A nanobody against a bacterial DUF1844 protein

The target is a bacterial DUF1844 domain-containing protein. The site considered here is largely helical, with adjoining loops, and mixes hydrophobic and charged side chains.

Target sequence: MEENLFIFVVSFFTEWGWQVLGKVPNPLTGKTEKNLVLARRVIDILGMLQQKTQNNLTKDEERVISAAIAELQLNYVDEAKKERISKEGGISDNEQKESSEKTE

Starting nanobody: EVQLLESGGGLVQPGGSLRLSCAASGFIFLIYYMSWVRQAPGKGPEWVSAISVYGGITDYADSVKGRFTISRDNSKNTLYLQMNSLRAEDTAVYYCAKRAYGGKDYIDYRGQGTLVTVSS

A model of the two together, with the target as the first chain:
Amino acid sequence: MEENLFIFVVSFFTEWGWQVLGKVPNPLTGKTEKNLVLARRVIDILGMLQQKTQNNLTKDEERVISAAIAELQLNYVDEAKKERISKEGGISDNEQKESSEKTE
Amino acid sequence: EVQLLESGGGLVQPGGSLRLSCAASGFIFLIYYMSWVRQAPGKGPEWVSAISVYGGITDYADSVKGRFTISRDNSKNTLYLQMNSLRAEDTAVYYCAKRAYGGKDYIDYRGQGTLVTVSS
Repeated sequence: MEENLFIFVVSFFTEWGWQVLGKVPNPLTGKTEKNLVLARRVIDILGMLQQKTQNNLTKDEERVISAAIAELQLNYVDEAKKERISKEGGISDNEQKESSEKTE
Repeated sequence: EVQLLESGGGLVQPGGSLRLSCAASGFIFLIYYMSWVRQAPGKGPEWVSAISVYGGITDYADSVKGRFTISRDNSKNTLYLQMNSLRAEDTAVYYCAKRAYGGKDYIDYRGQGTLVTVSS
């Protein structure tokens, strides 16, 4: 009764998002493991929830789901960039000449 | 403005206990994983523990497993670290941390720290 079930659901998916972004351990394996395909999916699920609840949320509820989506999306982009850079470093170093686009 | 304020440190004998608190403000606490990091004199930072958004998943450095317990109260925007069976090597400044990731515009956030001294 004192629990807000919408906030609980958002928090649950946010937690799953952090797990698949490699920020907290997976409870089954005990290991911190990334799965960026699944991270994308979690973010998309939250976006779908936000859209289907449009105009039906309190200000606090809207702020929370908006912040959750924003934070997970930004960490997803950062992790995806790190994965791309790691593959480029293992395969080729010649793209380092385009420095204005790399570390900014 | 993000603020993290650690408290509860002090001087304690080996085998003793302390409970650290971290009051959070200026951000939506309940959507972030949170962690404790410590820094002993003359050493680099050492990750200690992390806790999931809703508190059901915890992780610990091997050096503290079984002795420390991380918890959070999302209704009070507060992170806790219960430290039991303290040892001299646990002496450090303890920081709670919120990590903001996502590339160029994010920085790590931590508080001022609270000193824990374990000494006879």

Residues are numbered sequentially along each chain, not by an antibody scheme. Every structure and every effect on binding described here is computed rather than measured. Swaps are always in the binder, and each variant is made from, and compared with, the best design so far, called the parent.

The first variant is Ile31→Tyr + Gly102→Ser + Lys104→His, in CDR1 and CDR3. The starting nanobody cannot be placed reliably on the target, so the old residues have no assignable partners. The change decreases predicted affinity. Placement remains uncertain, leaving no structural explanation.

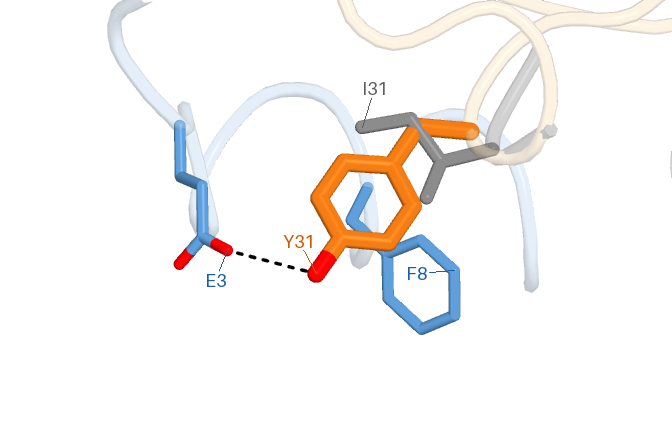
Ile31→Tyr near target Glu3 and Phe8, with the parent laid onto the variant's pose (old side chain gray, new one orange, target residues blue). Dashes in these pictures mark polar contacts in a single prediction; the discussion ignores those that don't recur across predictions.

Ile31→Phe + Ile57→Leu + Tyr106→Arg alters all three CDRs, again at residues without known partners. This variant is predicted to be a weaker binder than the parent. It too lacks a dependable pose from which to read a cause.

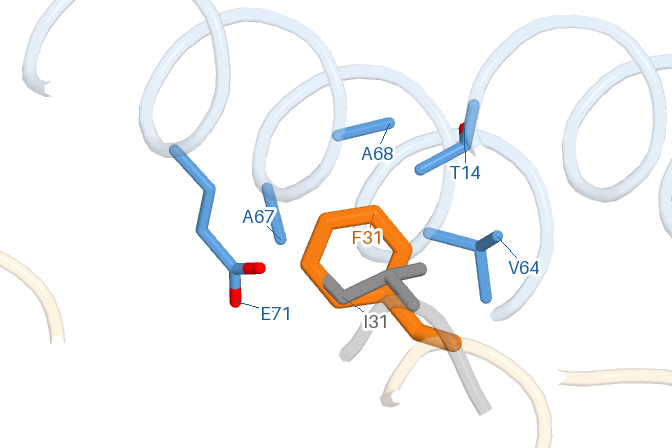
Ile31→Phe beside target Thr14, Val64, Ala67, Ala68 and Glu71.

Phe29→Asp + Ser52→Arg + Lys104→Arg introduces two charges and exchanges a third in the same unplaced parent. The computed consequence is that binding worsens, with no trustworthy contacts to say why.

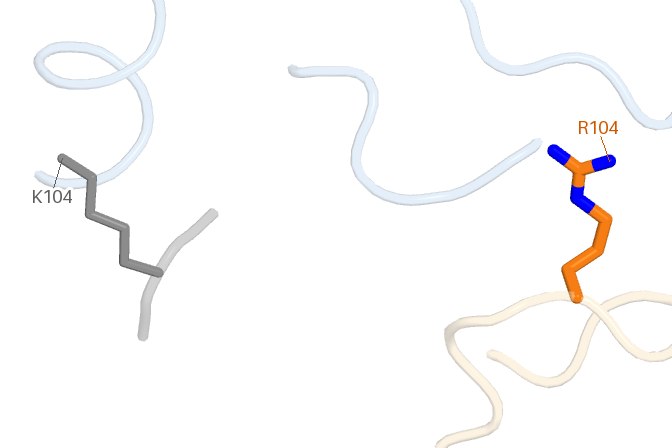
Lys104→Arg, with the parent laid onto the variant's pose and no target residue close enough to draw.

Tyr32→Phe + Gly55→Leu removes a hydroxyl from CDR1 and adds a hydrophobic side chain to CDR2, where contacts are likewise undefined. In predicted binding, the variant is superior and becomes the parent. A definite pose emerges, with Phe32 against target Glu71 and a backbone hydrogen bond linking Leu55 to target Glu15. Phenylalanine may be easier to bury, and leucine may restrain a flexible loop, but neither swap is tested alone.

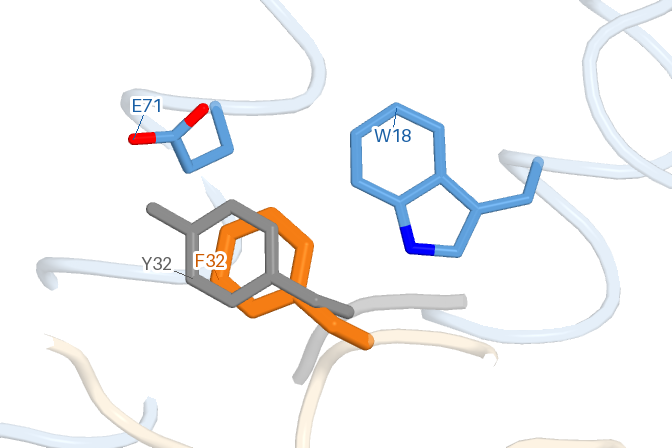
Tyr32→Phe beside target Trp18 and Glu71.

Leu30→Gly + Tyr33→Lys + Ile57→Leu comes next. Leu30 touches target Ile7 and Val64, Tyr33 lies against target Trp18, Lys23 and Val24, and Ile57 meets target Pro27. The change sharply decreases predicted affinity, and the pose becomes uncertain. Glycine presumably gives up hydrophobic contact, while lysine may be repelled by target Lys23.

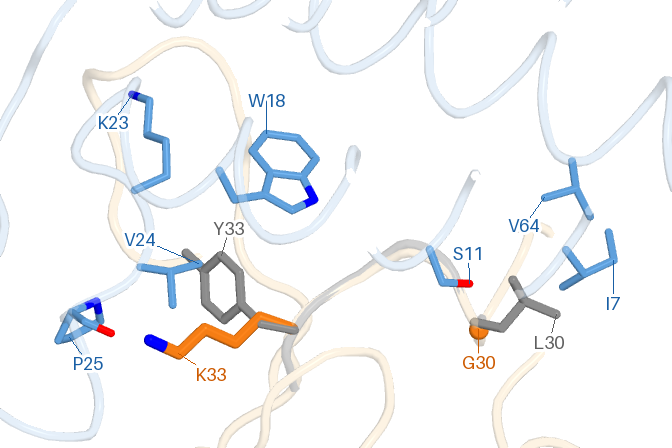
Tyr33→Lys and Leu30→Gly laid onto the parent's pose, near target Ile7, Trp18, Lys23, Val24 and Val64.

In Ile28→Arg + Tyr54→Trp + Arg99→His, the outgoing isoleucine touches target Val64 and Ala67, and the arginine forms a salt bridge with target Glu71. Tyr54 rests on target Phe8 and Ser11, with a backbone hydrogen bond to Glu15. The variant is modelled as a far weaker binder and has no settled placement. Charge on a nonpolar patch, a bulkier ring or loss of the salt bridge could each be responsible.

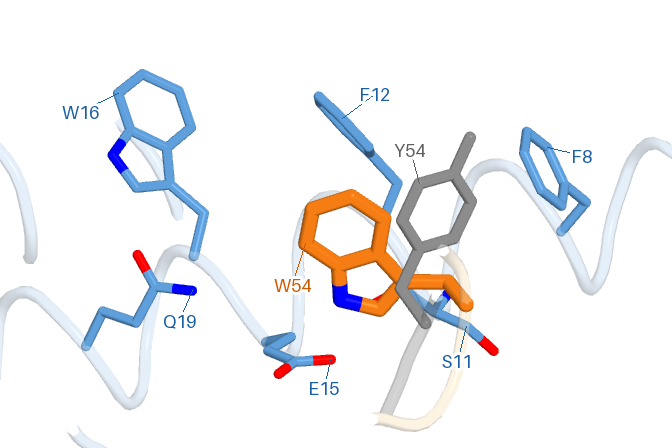
Tyr54→Trp among target Phe8, Ser11, Phe12 and Glu15.

Leu30→Ser + Ile31→Ser changes adjacent CDR1 residues. Leu30 contacts target Ile7 and Val64, while Ile31 covers target Ala67 and Ala68 and has a backbone hydrogen bond to Trp18. Computed binding worsens greatly, and the pose is no longer reliable. Small polar serines probably cannot cover this hydrophobic helical surface.

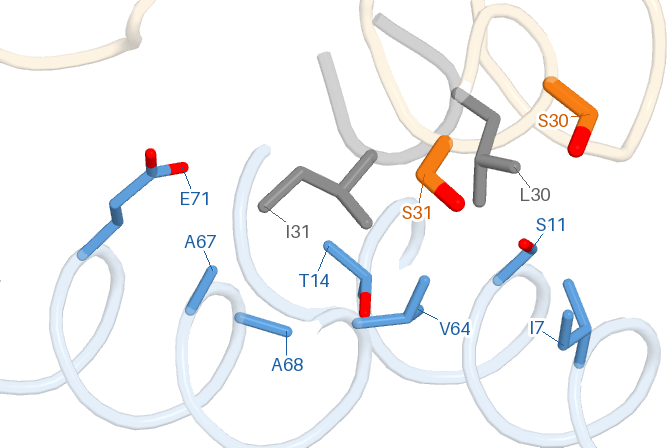
Leu30→Ser and Ile31→Ser near target Ile7, Val64, Ala67 and Ala68.

Tyr54→Arg + Tyr101→Phe + Gly103→Pro involves CDR2 and CDR3. Tyr54 meets target Phe8, Ser11 and Glu15, Tyr101 touches target Lys23, and Gly103 has no lasting partner. In predicted binding, the variant is far superior and becomes the parent.

Arg54 keeps the tyrosine's contacts and adds a salt bridge to target Glu3 and a hydrogen bond to Ser11. Phe101 lies against target Val24 and Pro25, while Pro103 still has no regular partner. Elsewhere, binder Leu55 gains target Phe12, and binder Arg99 hydrogen-bonds to target Asn75, although it also nears the like-charged Lys23. Arginine plausibly suits position 54 because its aliphatic stem preserves packing while its tip reaches an acid, but the three swaps share the result.

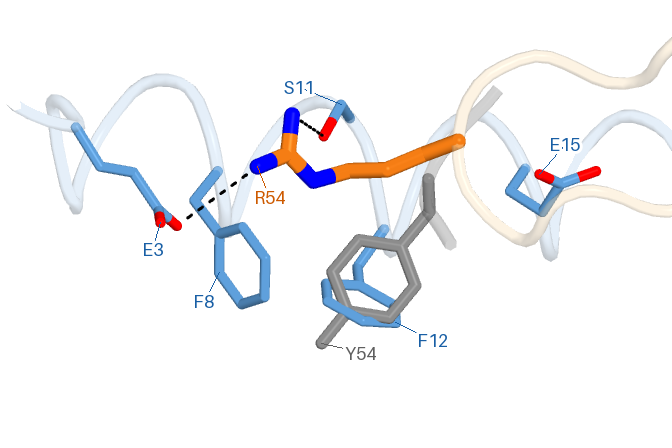
Tyr54→Arg among target Glu3, Phe8, Ser11, Phe12 and Glu15.

Ile28→Leu + Leu30→Phe + Leu55→Phe reshapes three hydrophobic residues. On the target, the first touches Val64 and Ala67, the second Ile7, and the third Phe12 and Glu15. The change greatly decreases expected affinity and leaves the placement in doubt. Shape and size apparently matter here, beyond hydrophobicity alone.

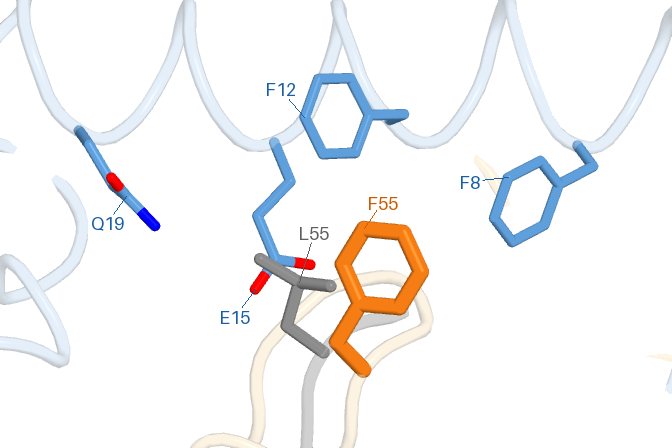
Leu55→Phe beside target Phe8, Phe12, Glu15 and Gln19.

Leu30→Thr + Arg99→Thr shortens the leucine at target Ile7 and the arginine beside target Trp18, Lys23 and Asn75. The variant is predicted to be a much weaker binder. The pose shifts: Thr30 only grazes target Glu3, Thr99 finds no consistent partner, and binder Arg54 no longer rests against target Ser11. The lost contacts seem to outweigh any relief of repulsion from target Lys23.

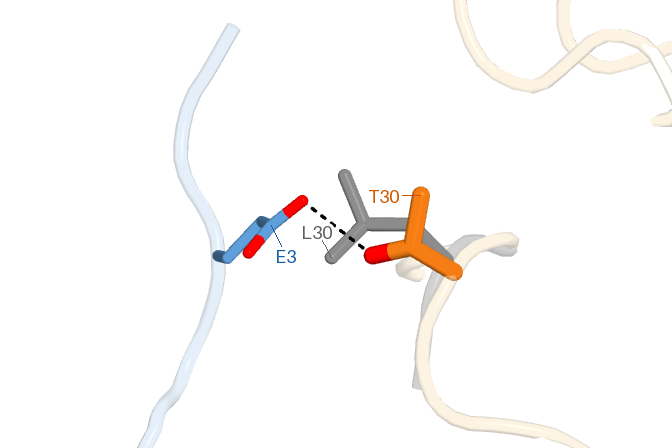
Leu30→Thr near target Glu3, with the parent laid onto the variant's pose.

Ser52→Arg + Arg54→Tyr relocates an arginine within CDR2. Ser52 hydrogen-bonds to target Glu15, and Arg54 engages target Glu3, Phe8, Ser11 and Glu15. Modelled binding worsens markedly, and no clear pose remains. Arginine may be too large for position 52, where it is also unlikely to replace the bridge to Glu3.

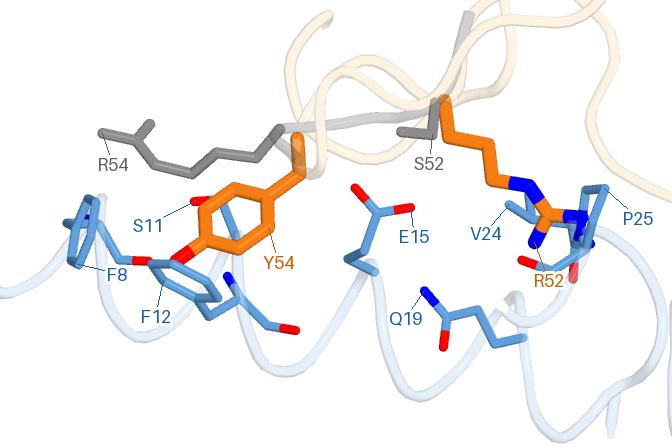
Ser52→Arg and Arg54→Tyr laid onto the parent's pose, near target Phe8, Ser11, Glu15 and Val24.

Arg54→Tyr + Phe101→Tyr restores two tyrosines, replacing the partners of target Glu3 and of target Val24 and Pro25. In predicted binding, the variant is far inferior to the parent. Tyr54 retains the packing and backbone bond but lacks the salt bridge and the hydrogen bond to target Ser11. Tyr101 moves to target Asn75, and binder Leu55 loses target Phe12. Pro103 is still present, so by itself it appears unable to sustain the earlier gain.

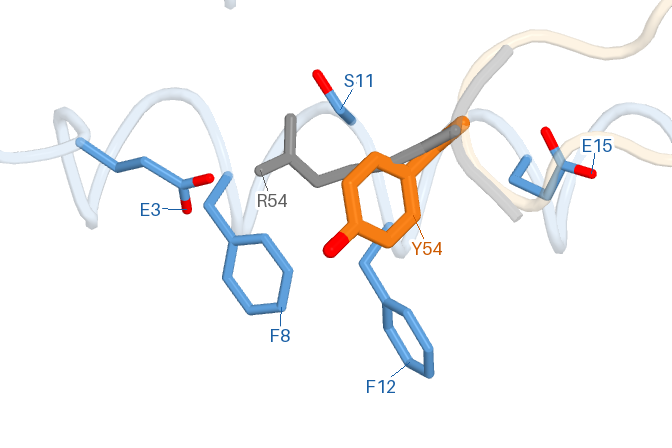
Arg54→Tyr among target Glu3, Phe8, Ser11, Phe12 and Glu15.

Ile28→Thr + Arg54→Tyr replaces the same arginine along with the isoleucine on target Val64 and Ala67. The change steeply decreases computed affinity. Thr28 keeps both contacts and adds a hydrogen bond to target Arg63, and binder Ile31 and Ser52 gain target Glu71 and Val24, respectively. The likelier costs are the arginine's missing bonds to target Glu3 and Ser11 and the separation of binder Leu55 from target Phe12.

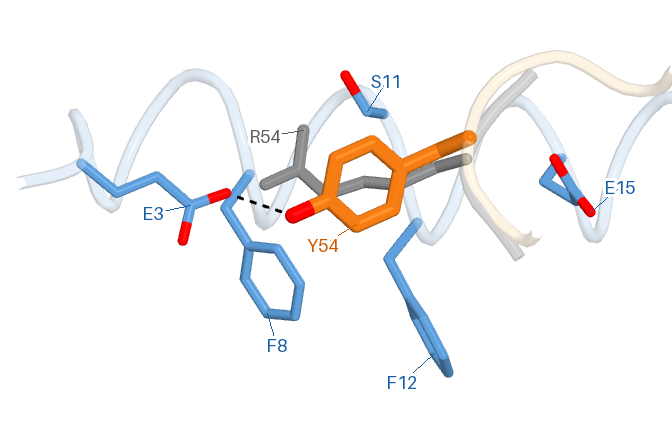
Arg54→Tyr with target Glu3, Phe8, Ser11, Phe12 and Glu15.

Phe32→Asn + Arg54→Tyr + Ile57→Gly removes the ring against target Trp18 and Glu71, the bridge to target Glu3, and the side chain on target Val24 and Pro27. The variant is expected to be a far weaker binder. Asn32 only brushes the ring's former partners, Gly57 scarcely reaches target Pro25, and binder Phe101 loses target Val24. Binder Asp59 now meets target Pro25 and binder Lys98 pairs with target Glu71, but binder Asp105 approaches the like-charged target Glu79. The new contacts apparently cannot repay the losses.

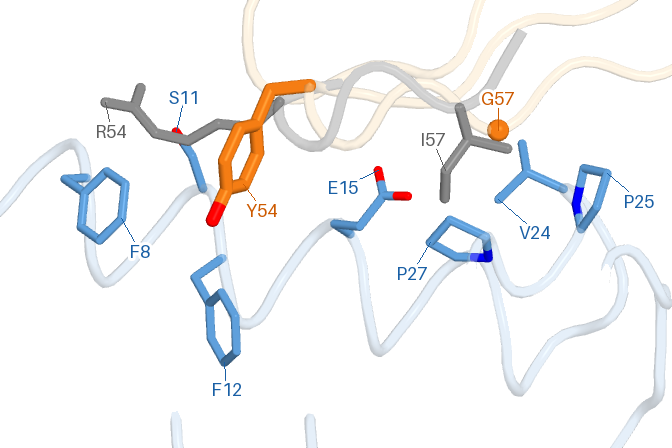
Arg54→Tyr and Ile57→Gly near target Phe8, Glu15, Val24, Pro25 and Pro27.

In Phe29→Pro + Arg54→Tyr + Leu55→Phe, Phe29 has no persistent contact, Arg54 bridges to target Glu3, and Leu55 lies against target Phe12 and Glu15. Predicted binding worsens severely. Without a credible pose, a distorted CDR1 cannot be distinguished from lost charge pairing or crowding in CDR2.

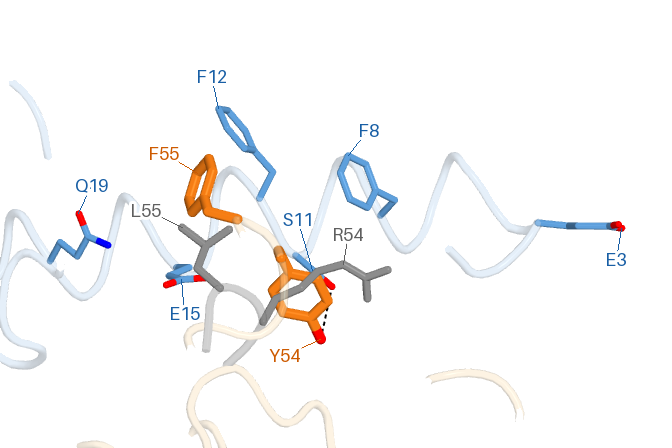
Arg54→Tyr and Leu55→Phe near target Glu3, Phe8, Phe12 and Glu15.

Leu30→Gly + Arg54→Tyr replaces the partners of target Ile7 and Glu3. In modelled binding, the variant is far inferior to the parent, and its placement is unresolved. Giving up a hydrophobic contact and a salt bridge together probably loosens both loops' hold.

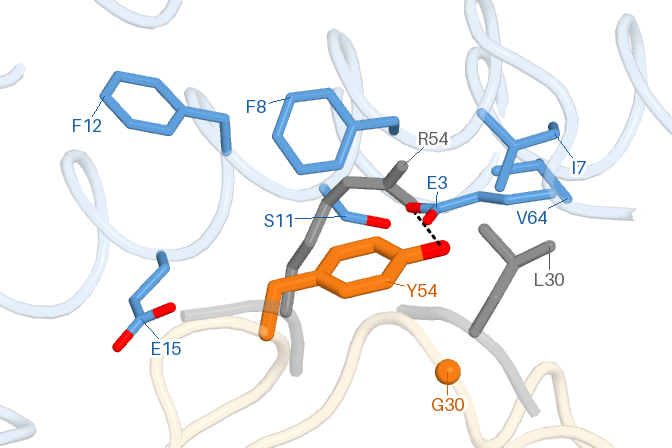
Leu30→Gly and Arg54→Tyr near target Glu3, Ile7, Phe8, Ser11 and Val64.

The best design overall carries Tyr32→Phe + Tyr54→Arg + Gly55→Leu + Tyr101→Phe + Gly103→Pro. It has a confidently modelled interface and is predicted to bind far better than the starting nanobody.

Final sequence: EVQLLESGGGLVQPGGSLRLSCAASGFIFLIFYMSWVRQAPGKGPEWVSAISVRLGITDYADSVKGRFTISRDNSKNTLYLQMNSLRAEDTAVYYCAKRAFGPKDYIDYRGQGTLVTVSS

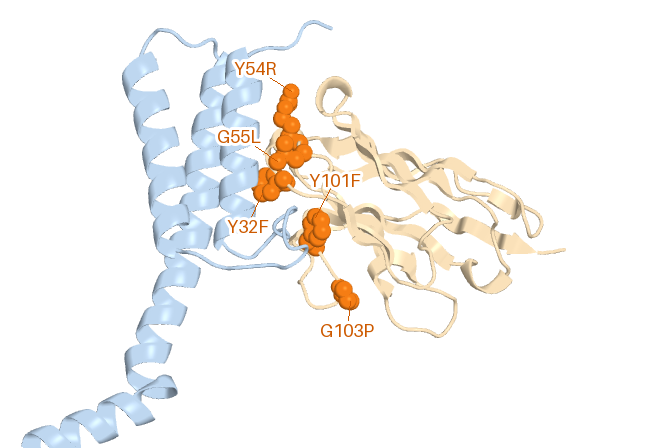
The final complex, with the target pale blue, the binder pale orange and side chains that differ from the start as orange spheres.

The predictions favor a binder whose CDR1 lays aliphatic side chains at 28, 30 and 31 over target Ile7, Val64, Ala67 and Ala68, with aromatic rings at 32 and 33 against target Trp18. In CDR2, they favor a small hydrogen-bonding residue at 52 and backbone bonds from 53 to 55 around target Glu15, with arginine at 54 reaching target Glu3 and Ser11, and leucine at 55 against target Phe12. The target's loop from Val24 to Pro27 takes nonpolar partners, binder Ile57 and Phe101, while binder Arg99 spans target Trp18 and Asn75.

Because the swaps come in groups, single-position preferences remain inferences. With that caution, the predictions argue against shrinking the hydrophobic contacts, enlarging 30 or 55 to phenylalanine, placing positive charge at 28, 33 or 52, and surrendering the arginine at 54 or 99.